Substitutions in a nanobody directed at a bacterial sulfur carrier protein

A loop phenylalanine, set among mostly charged side chains, marks the site on the target, the sulfur carrier subunit of bacterial molybdopterin synthase. All structures and outcomes here are computed predictions, with no experimental measurement behind them.

Target: MPIKIEIPTPMREITAGASHVTVTGSTVKEALADLVRQYPAIEVKLFNDGKLRQYINIFLNDEDIRYLDDLDTQVKDGELVALIPAVSGG

Starting nanobody: DVQLVESGGGLVQPGGSLRLSCAASESFFSDRIMAWYRQGPGEQRELVAVIFPEGSTIYADSVKGRFTISRDNAKNMVYLLMSNLRPEDTAVYYCNRLSGEPWGQGTQVTVSS

A model of the two together, with the target as the first chain:
């Protein structure tokens, strides 16, 4: 079973309106790389200069991966990876 | 100066092999996601292969099974071993940090042109 990535609303034009994208991979980093492979234009929204942008939070199910193994966090088939831009003050 | 120097391109026959090299200037290479891109005539630059700092890799479908990306963090080098080359692999190949700038000059790969 594949993994799903939940796309935040501001990025959905890039994914042709899709709120979820099915990807393959066994870690968060592999899932993100597969997302970029499918929708190359999302690359610049997620990464800068070879690193994940600091204002992008990533949740595995309901837990922020910073409290797990960051991009190395293992992902099982059927799990949900959510991309959540940092809370804006406005 | 240019922070990225690609080399190893050339003219090869279909089915041939080439090994591209990328020398990155000093600084933060070992903790960066690196990638090879390519740009064919009149086309936009496209992602070919990605390599993470610890060595995990991802490939575009068009090159999976034929190309191998690798890195040497001690030397700030990235490599692309290209096997079973096809005419559609003809392009200028660039390395960079994923979503990085600036770009180097690239290295031309031509398959039976």
């Amino acid at each position: 079973m594949p993994i799903k990535i939940e796309i935040p609303t501001p990025m959905r034009e890039i994914t042709a309106g899709a709120s979820h994208v099915t990807v393959t991979g066994s870690t968060v980093k592999e899932a993100l790389a597969d997302l970029v492979r499918q929708y190359p234009a999302i690359e610049v929204k997620l990464f800068n200069d070879g690193k994940l942008r600091q204002y992008i939070n990533i949740f595995l199910n309901d837990e922020d991966i910073r409290y797990l193994d960051d991009l190395d966090t293992q992902v099982k088939d059927g799990e949900l990876v959510a991309l959540i831009p940092a809370v804006s003050g406005g | 100066d240019v922070q990225l120097v690609e080399s190893g391109g050339g003219l090869v026959q279909p089915g041939g092999s080439l090994r591209l090299s990328c020398a990155a200037s000093e600084s933060f290479f070992s903790d960066r996601i690196m990638a090879w891109y390519r740009q064919g005539p009149g086309e936009q630059r496209e992602l070919v292969a990605v390599i993470f700092p610890e060595g995990s890799t991802i490939y575009a479908d068009s090159v999976k099974g034929r190309f191998t990306i690798s890195r040497d963090n001690a030397k700030n080098m990235v490599y692309l071993l290209m096997s079973n080359l096809r005419p559609e692999d003809t392009a200028v190949y660039y390395c960079n940090r994923l979503s990085g700038e600036p770009w180097g000059q690239g290295t031309q790969v031509t398959v039976s042109s």

Numbering is sequential along each chain and follows no antibody scheme. Initially, binder I33 and L98 rest against target F47, and both form backbone hydrogen bonds with target G50. Salt bridges to target K29, R37, D49 and K51 surround them. Each trial makes substitutions in the template, the best binder design so far.

Trial 1. I to Y at position 33 is expected to come out behind the template. Binder I33, in CDR1, lies against target F47 and G50. The variant cannot be placed reliably, so its contacts do not explain why the larger ring fares worse here.

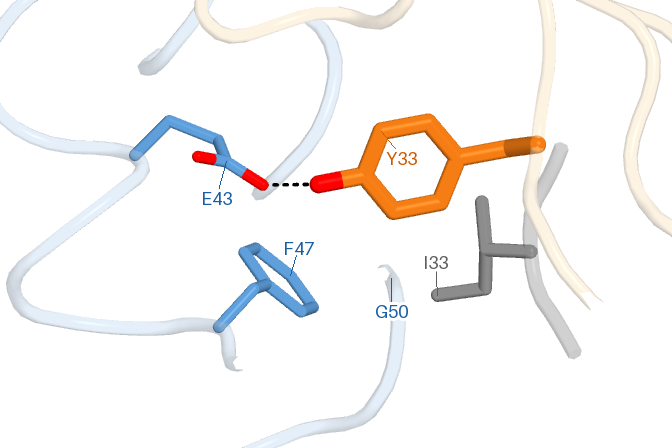
I to Y at position 33 near target E43, F47 and G50, with the old side chain gray, the new one orange and target residues blue. Throughout, dashed lines are the polar contacts of just the one model drawn; the description keeps to bonds found in a majority of the models.

Trial 2. Modelling places D to E at position 31 below the template. Binder D31 forms a salt bridge with target K51, while the variant has no dependable pose. Glutamate keeps the charge, so its extra length may be the difficulty.

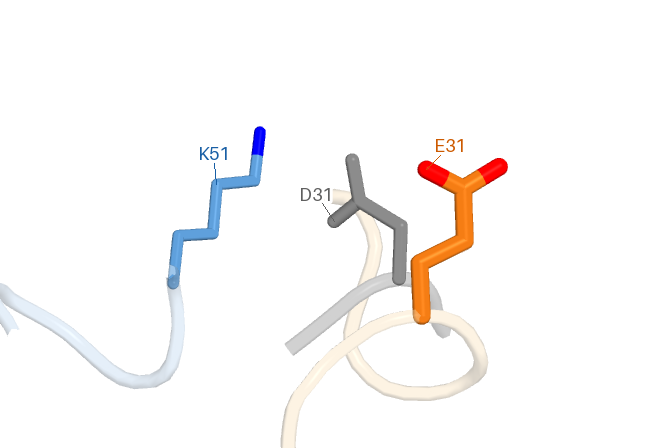
D to E at position 31 beside target K51.

Trial 3. For I to L at position 33, S to G at 56, I to V at 58 and R to T at 97, the computed outcome is negative for binding. The variant's placement is uncertain. Threonine cannot preserve the salt bridge from binder R97 to target D49, although no substitution is isolated.

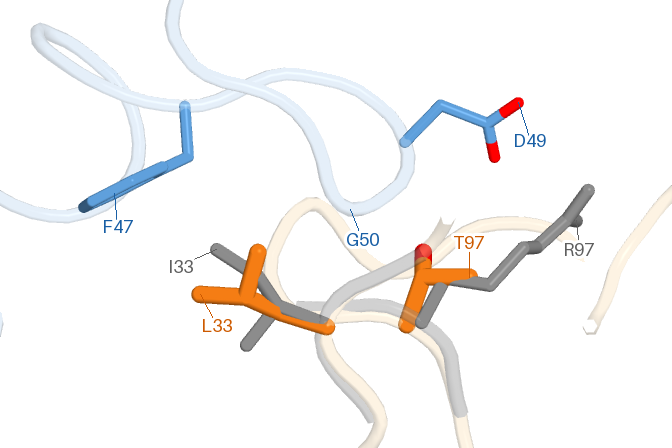
I to L at position 33 and R to T at 97, overlaid on the template pose, with target F47, D49 and G50.

Trial 4. S to G at position 99 is predicted to finish far ahead of the template and is carried forward. Binder S99, in CDR3, hydrogen-bonds to target E43 and touches target E43, V44 and F47. Glycine gives up the side-chain contacts but keeps backbone hydrogen bonds to target E43 and D49. Its small size or flexibility may let the loop sit with less strain.

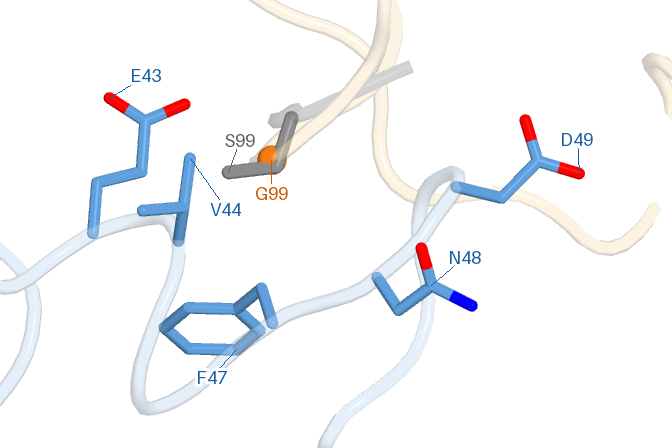
S to G at position 99 with target E43, V44, F47 and D49.

Trial 5. Prediction puts R to M at position 32, F to D at 52, L to F at 98 and G to Y at 100 far below the template. No reliable complex emerges. Methionine cannot keep the salt bridge from binder R32 to target D49, and phenylalanine may crowd the place where binder L98 meets target E43 and F47.

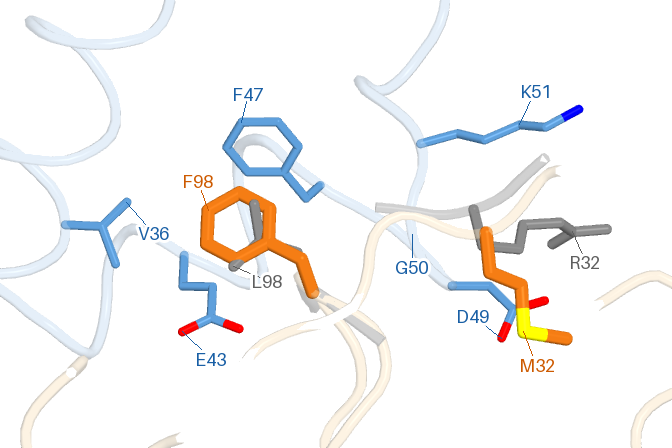
L to F at position 98 and R to M at 32, overlaid on the template pose, with target E43, F47, D49 and K51.

Trial 6. With R to W at position 32, I to L at 33, L to T at 98 and G to Y at 99, the computed effect on binding is strongly negative. All four original residues hydrogen-bond to the backbone of target D49 or G50. The new contacts are unresolved, but reshaping these side chains together plausibly spoils the fit around that loop.

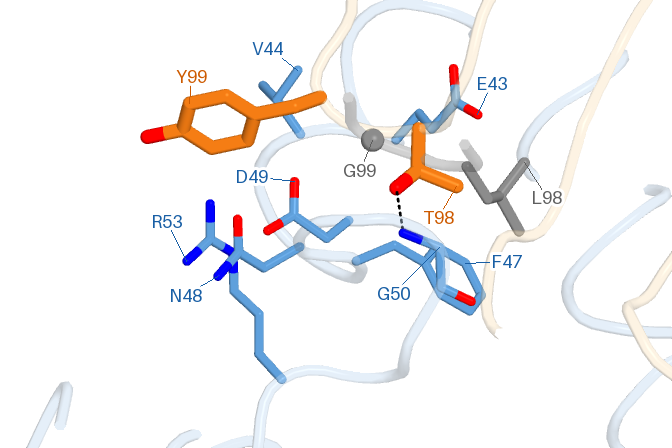
L to T at position 98 and G to Y at 99 near target E43, F47, D49 and G50.

Trial 7. D to G at position 31, R to K at 32, E to G at 54 and G to S at 99 are expected to fall far behind the template. The variant lacks a trustworthy pose. The new glycines remove the acidic partners of target K51 and K29, and serine reverses the favorable substitution of trial 4. Each could contribute.

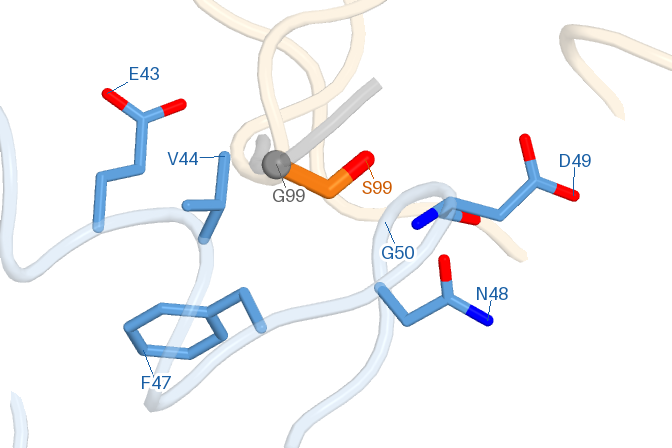
G to S at position 99, overlaid on the template pose, with target E43, V44, F47 and D49.

Trial 8. Modelling ranks I to S at position 33 far below the template. No convincing pose remains. Serine could in principle keep the backbone bond to target G50, which suggests that the lost nonpolar surface against target F47 matters.

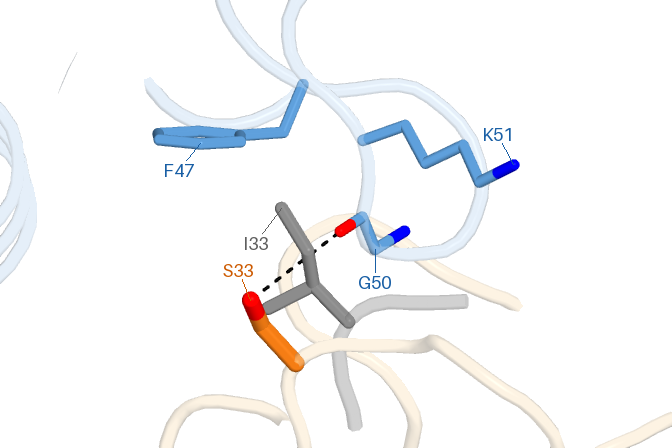
I to S at position 33 beside target F47, G50 and K51.

Trial 9. For S to Y at position 56, the computed outcome is positive for binding, and the variant becomes the template. This CDR2 residue trades a hydrogen bond to target K29 for packing against target E30 and A33. Covering the helix with a ring apparently outweighs two further losses: the salt bridge from binder D31 to target K51 and the backbone bond from binder G99 to target D49.

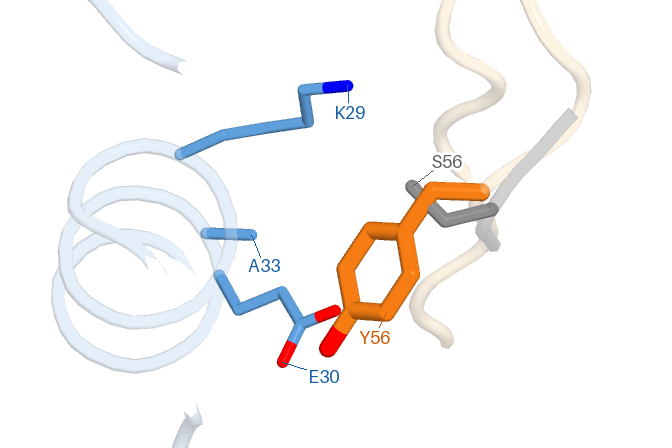
S to Y at position 56, with the old binder overlaid on the new pose, near target K29, E30 and A33.

Trial 10. I to Y at position 33, tried in this newer background, is predicted to trail the template by far. Like isoleucine, tyrosine contacts target F47 and G50 and makes the backbone bond. Elsewhere, binder L47 gains contact with target P40, while binder E54 stops packing against target K29. These modest shifts do not account for so large a drop.

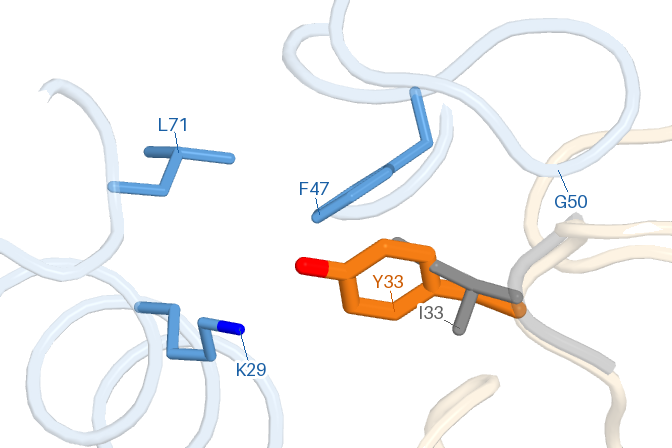
I to Y at position 33 with target K29, F47, G50 and L71.

Trial 11. Prediction places R to K at position 32, I to Y at 33, F to I at 52 and I to V at 58 above the template, and all four are carried forward. Binder K32 keeps the hydrogen bond to the backbone of target D49 and adds a salt bridge to that residue. Binder Y33 still engages target F47 and the G50 backbone, but now also lies against target K29 and A33 and hydrogen-bonds to the K29 backbone. Binder I52 stays on target K29 but leaves A33, and binder V58 adds target D34 to its contacts with A33 and R37. Binder L47 reaches target V36, binder Y56 hydrogen-bonds to target T24, and binder R97 meets target G50. The smaller residue at 52 may make room for tyrosine at 33, though no variant isolates this pairing.

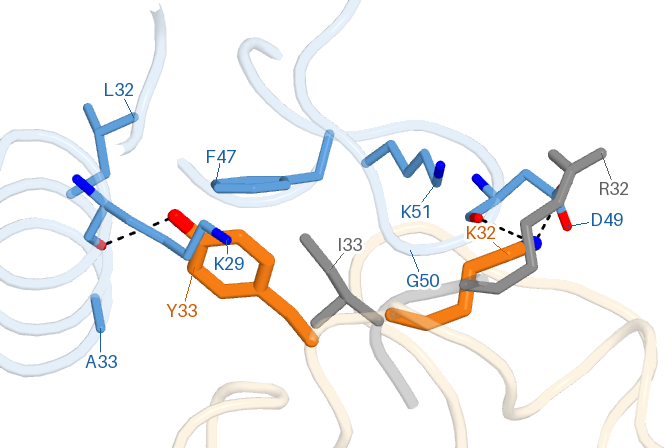
I to Y at position 33 and R to K at 32 with target K29, A33, F47 and D49.

Trial 12. With D to N at position 31, P to N at 53, E to S at 54 and L to Y at 98, the computed result is strongly negative for binding. The variant's position is unresolved. In the template, binder D31 again pairs with target K51, and binder E54 with target K29. Neutralizing both, or adding bulk at 98, may be responsible.

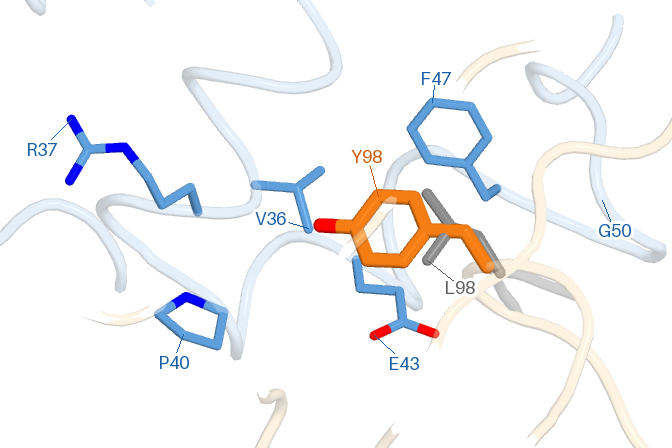
L to Y at position 98, overlaid on the template pose, with target V36, P40, E43 and F47.

Trial 13. L to G at position 98 is expected to land far behind the template. Binder L98 presses against target E43 and F47, and without its side chain no credible pose is found. This single substitution suggests that leucine anchors CDR3, in contrast to neighboring position 99, where glycine is favored.

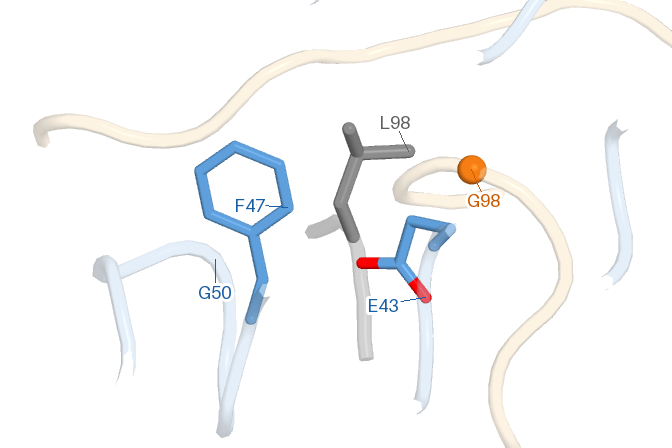
L to G at position 98 beside target E43, F47 and G50.

Trial 14. Modelling puts Y to D at position 33, I to A at 52, Y to F at 56 and R to P at 97 far below the template. The new contacts cannot be assigned. Likely costs include a charge beside target F47, less packing against target K29, and loss of the hydrogen bond to target T24 and of a salt bridge to target D49.

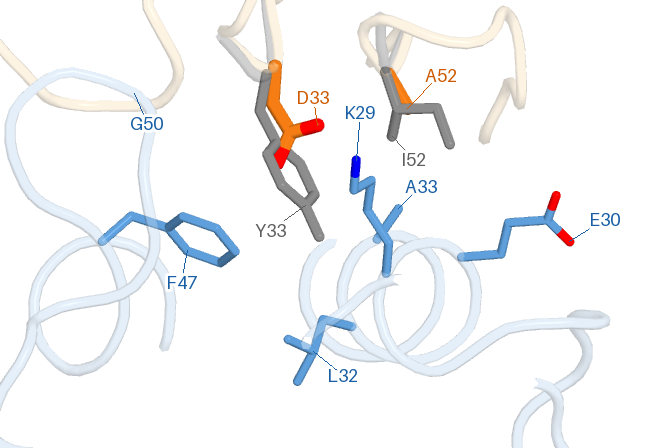
Y to D at position 33 and I to A at 52, overlaid on the template pose, with target K29, A33 and F47.

Trial 15. For Y to T at position 33, Y to R at 56, Y to K at 59 and L to F at 98, the computed outcome is strongly negative for binding. No pose is well supported. Binder Y59 only grazes target R37, so the cause more plausibly lies elsewhere. Threonine at 33, for instance, is probably too short to span target K29 and F47.

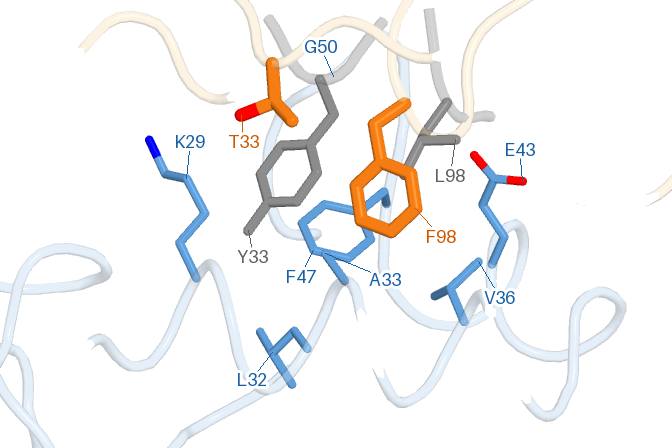
L to F at position 98 and Y to T at 33 near target K29, A33, E43 and F47.

Trial 16. I to V at position 52, Y to F at 59, L to Q at 98 and G to Y at 99 are predicted to come out far behind the template. The variant cannot be positioned with confidence. A polar amide beside target F47, or a large ring where the binder backbone approaches target E43 and D49, could unseat CDR3.

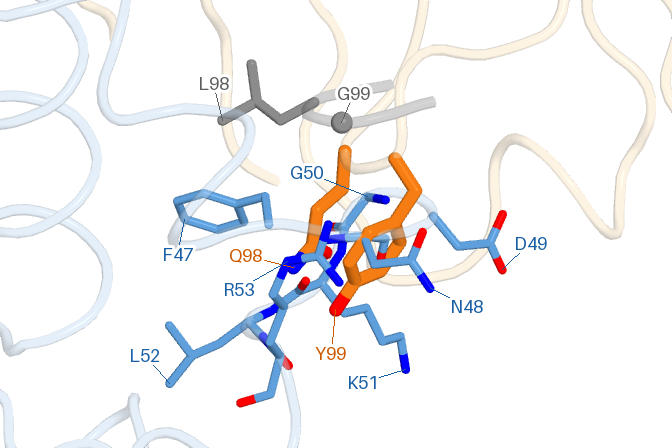
L to Q at position 98 and G to Y at 99, overlaid on the template pose, with target F47, D49 and G50.

Trial 17. Prediction ranks Y to R at position 56, V to H at 58, Y to W at 59 and G to Y at 99 far below the template. The complex is again uncertain. Bulk at 99 is a plausible cause, but the trial also replaces the side chains covering target E30, A33, D34 and R37.

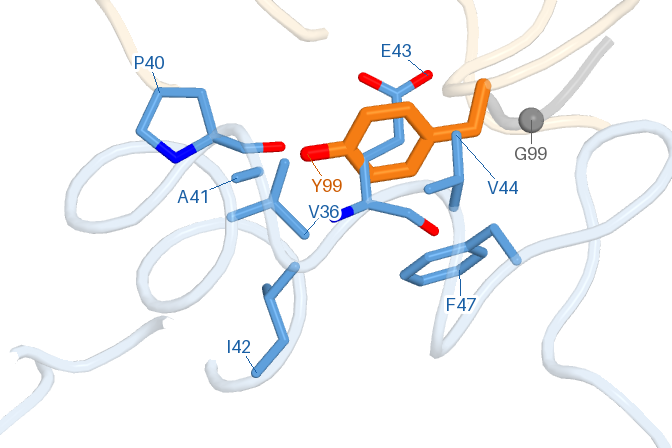
G to Y at position 99, overlaid on the template pose, with target P40, E43, V44 and F47.

The best design overall is that of trial 11, which has a confidently modelled interface and is predicted to bind far better than the start. It carries R to K at position 32, I to Y at 33, F to I at 52, S to Y at 56, I to V at 58 and S to G at 99.

Final nanobody: DVQLVESGGGLVQPGGSLRLSCAASESFFSDKYMAWYRQGPGEQRELVAVIIPEGYTVYADSVKGRFTISRDNAKNMVYLLMSNLRPEDTAVYYCNRLGGEPWGQGTQVTVSS

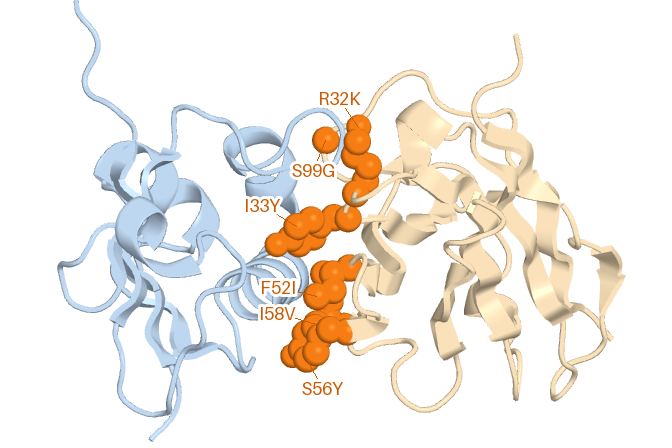
The final complex, with the target pale blue, the binder pale orange and side chains that differ from the start as orange spheres.

The predictions favor a binder that flanks target F47 with substantial, largely nonpolar side chains at 33 and 98 and pairs its backbone with target D49 and G50. Leucine at 98 and glycine at 99 have direct support from single substitutions. Position 33 takes isoleucine, or tyrosine when accompanied by lysine at 32, isoleucine at 52 and valine at 58. Along the target helix, tyrosine is favored over serine at 56.

Around this core, the favored design complements the target's charges: binder K32 and R97 face target D49, while binder D31, E54 and D61 face target K51, K29 and R37, respectively. Binder Y37 hydrogen-bonds to target E43.

The predictions disfavor glycine at 98, glutamate at 31, and serine or an unaccompanied tyrosine at 33. Aromatic or polar residues at 98, tyrosine at 99 and removal of the surrounding charges also appear unfavorable, though that evidence comes only from combined substitutions.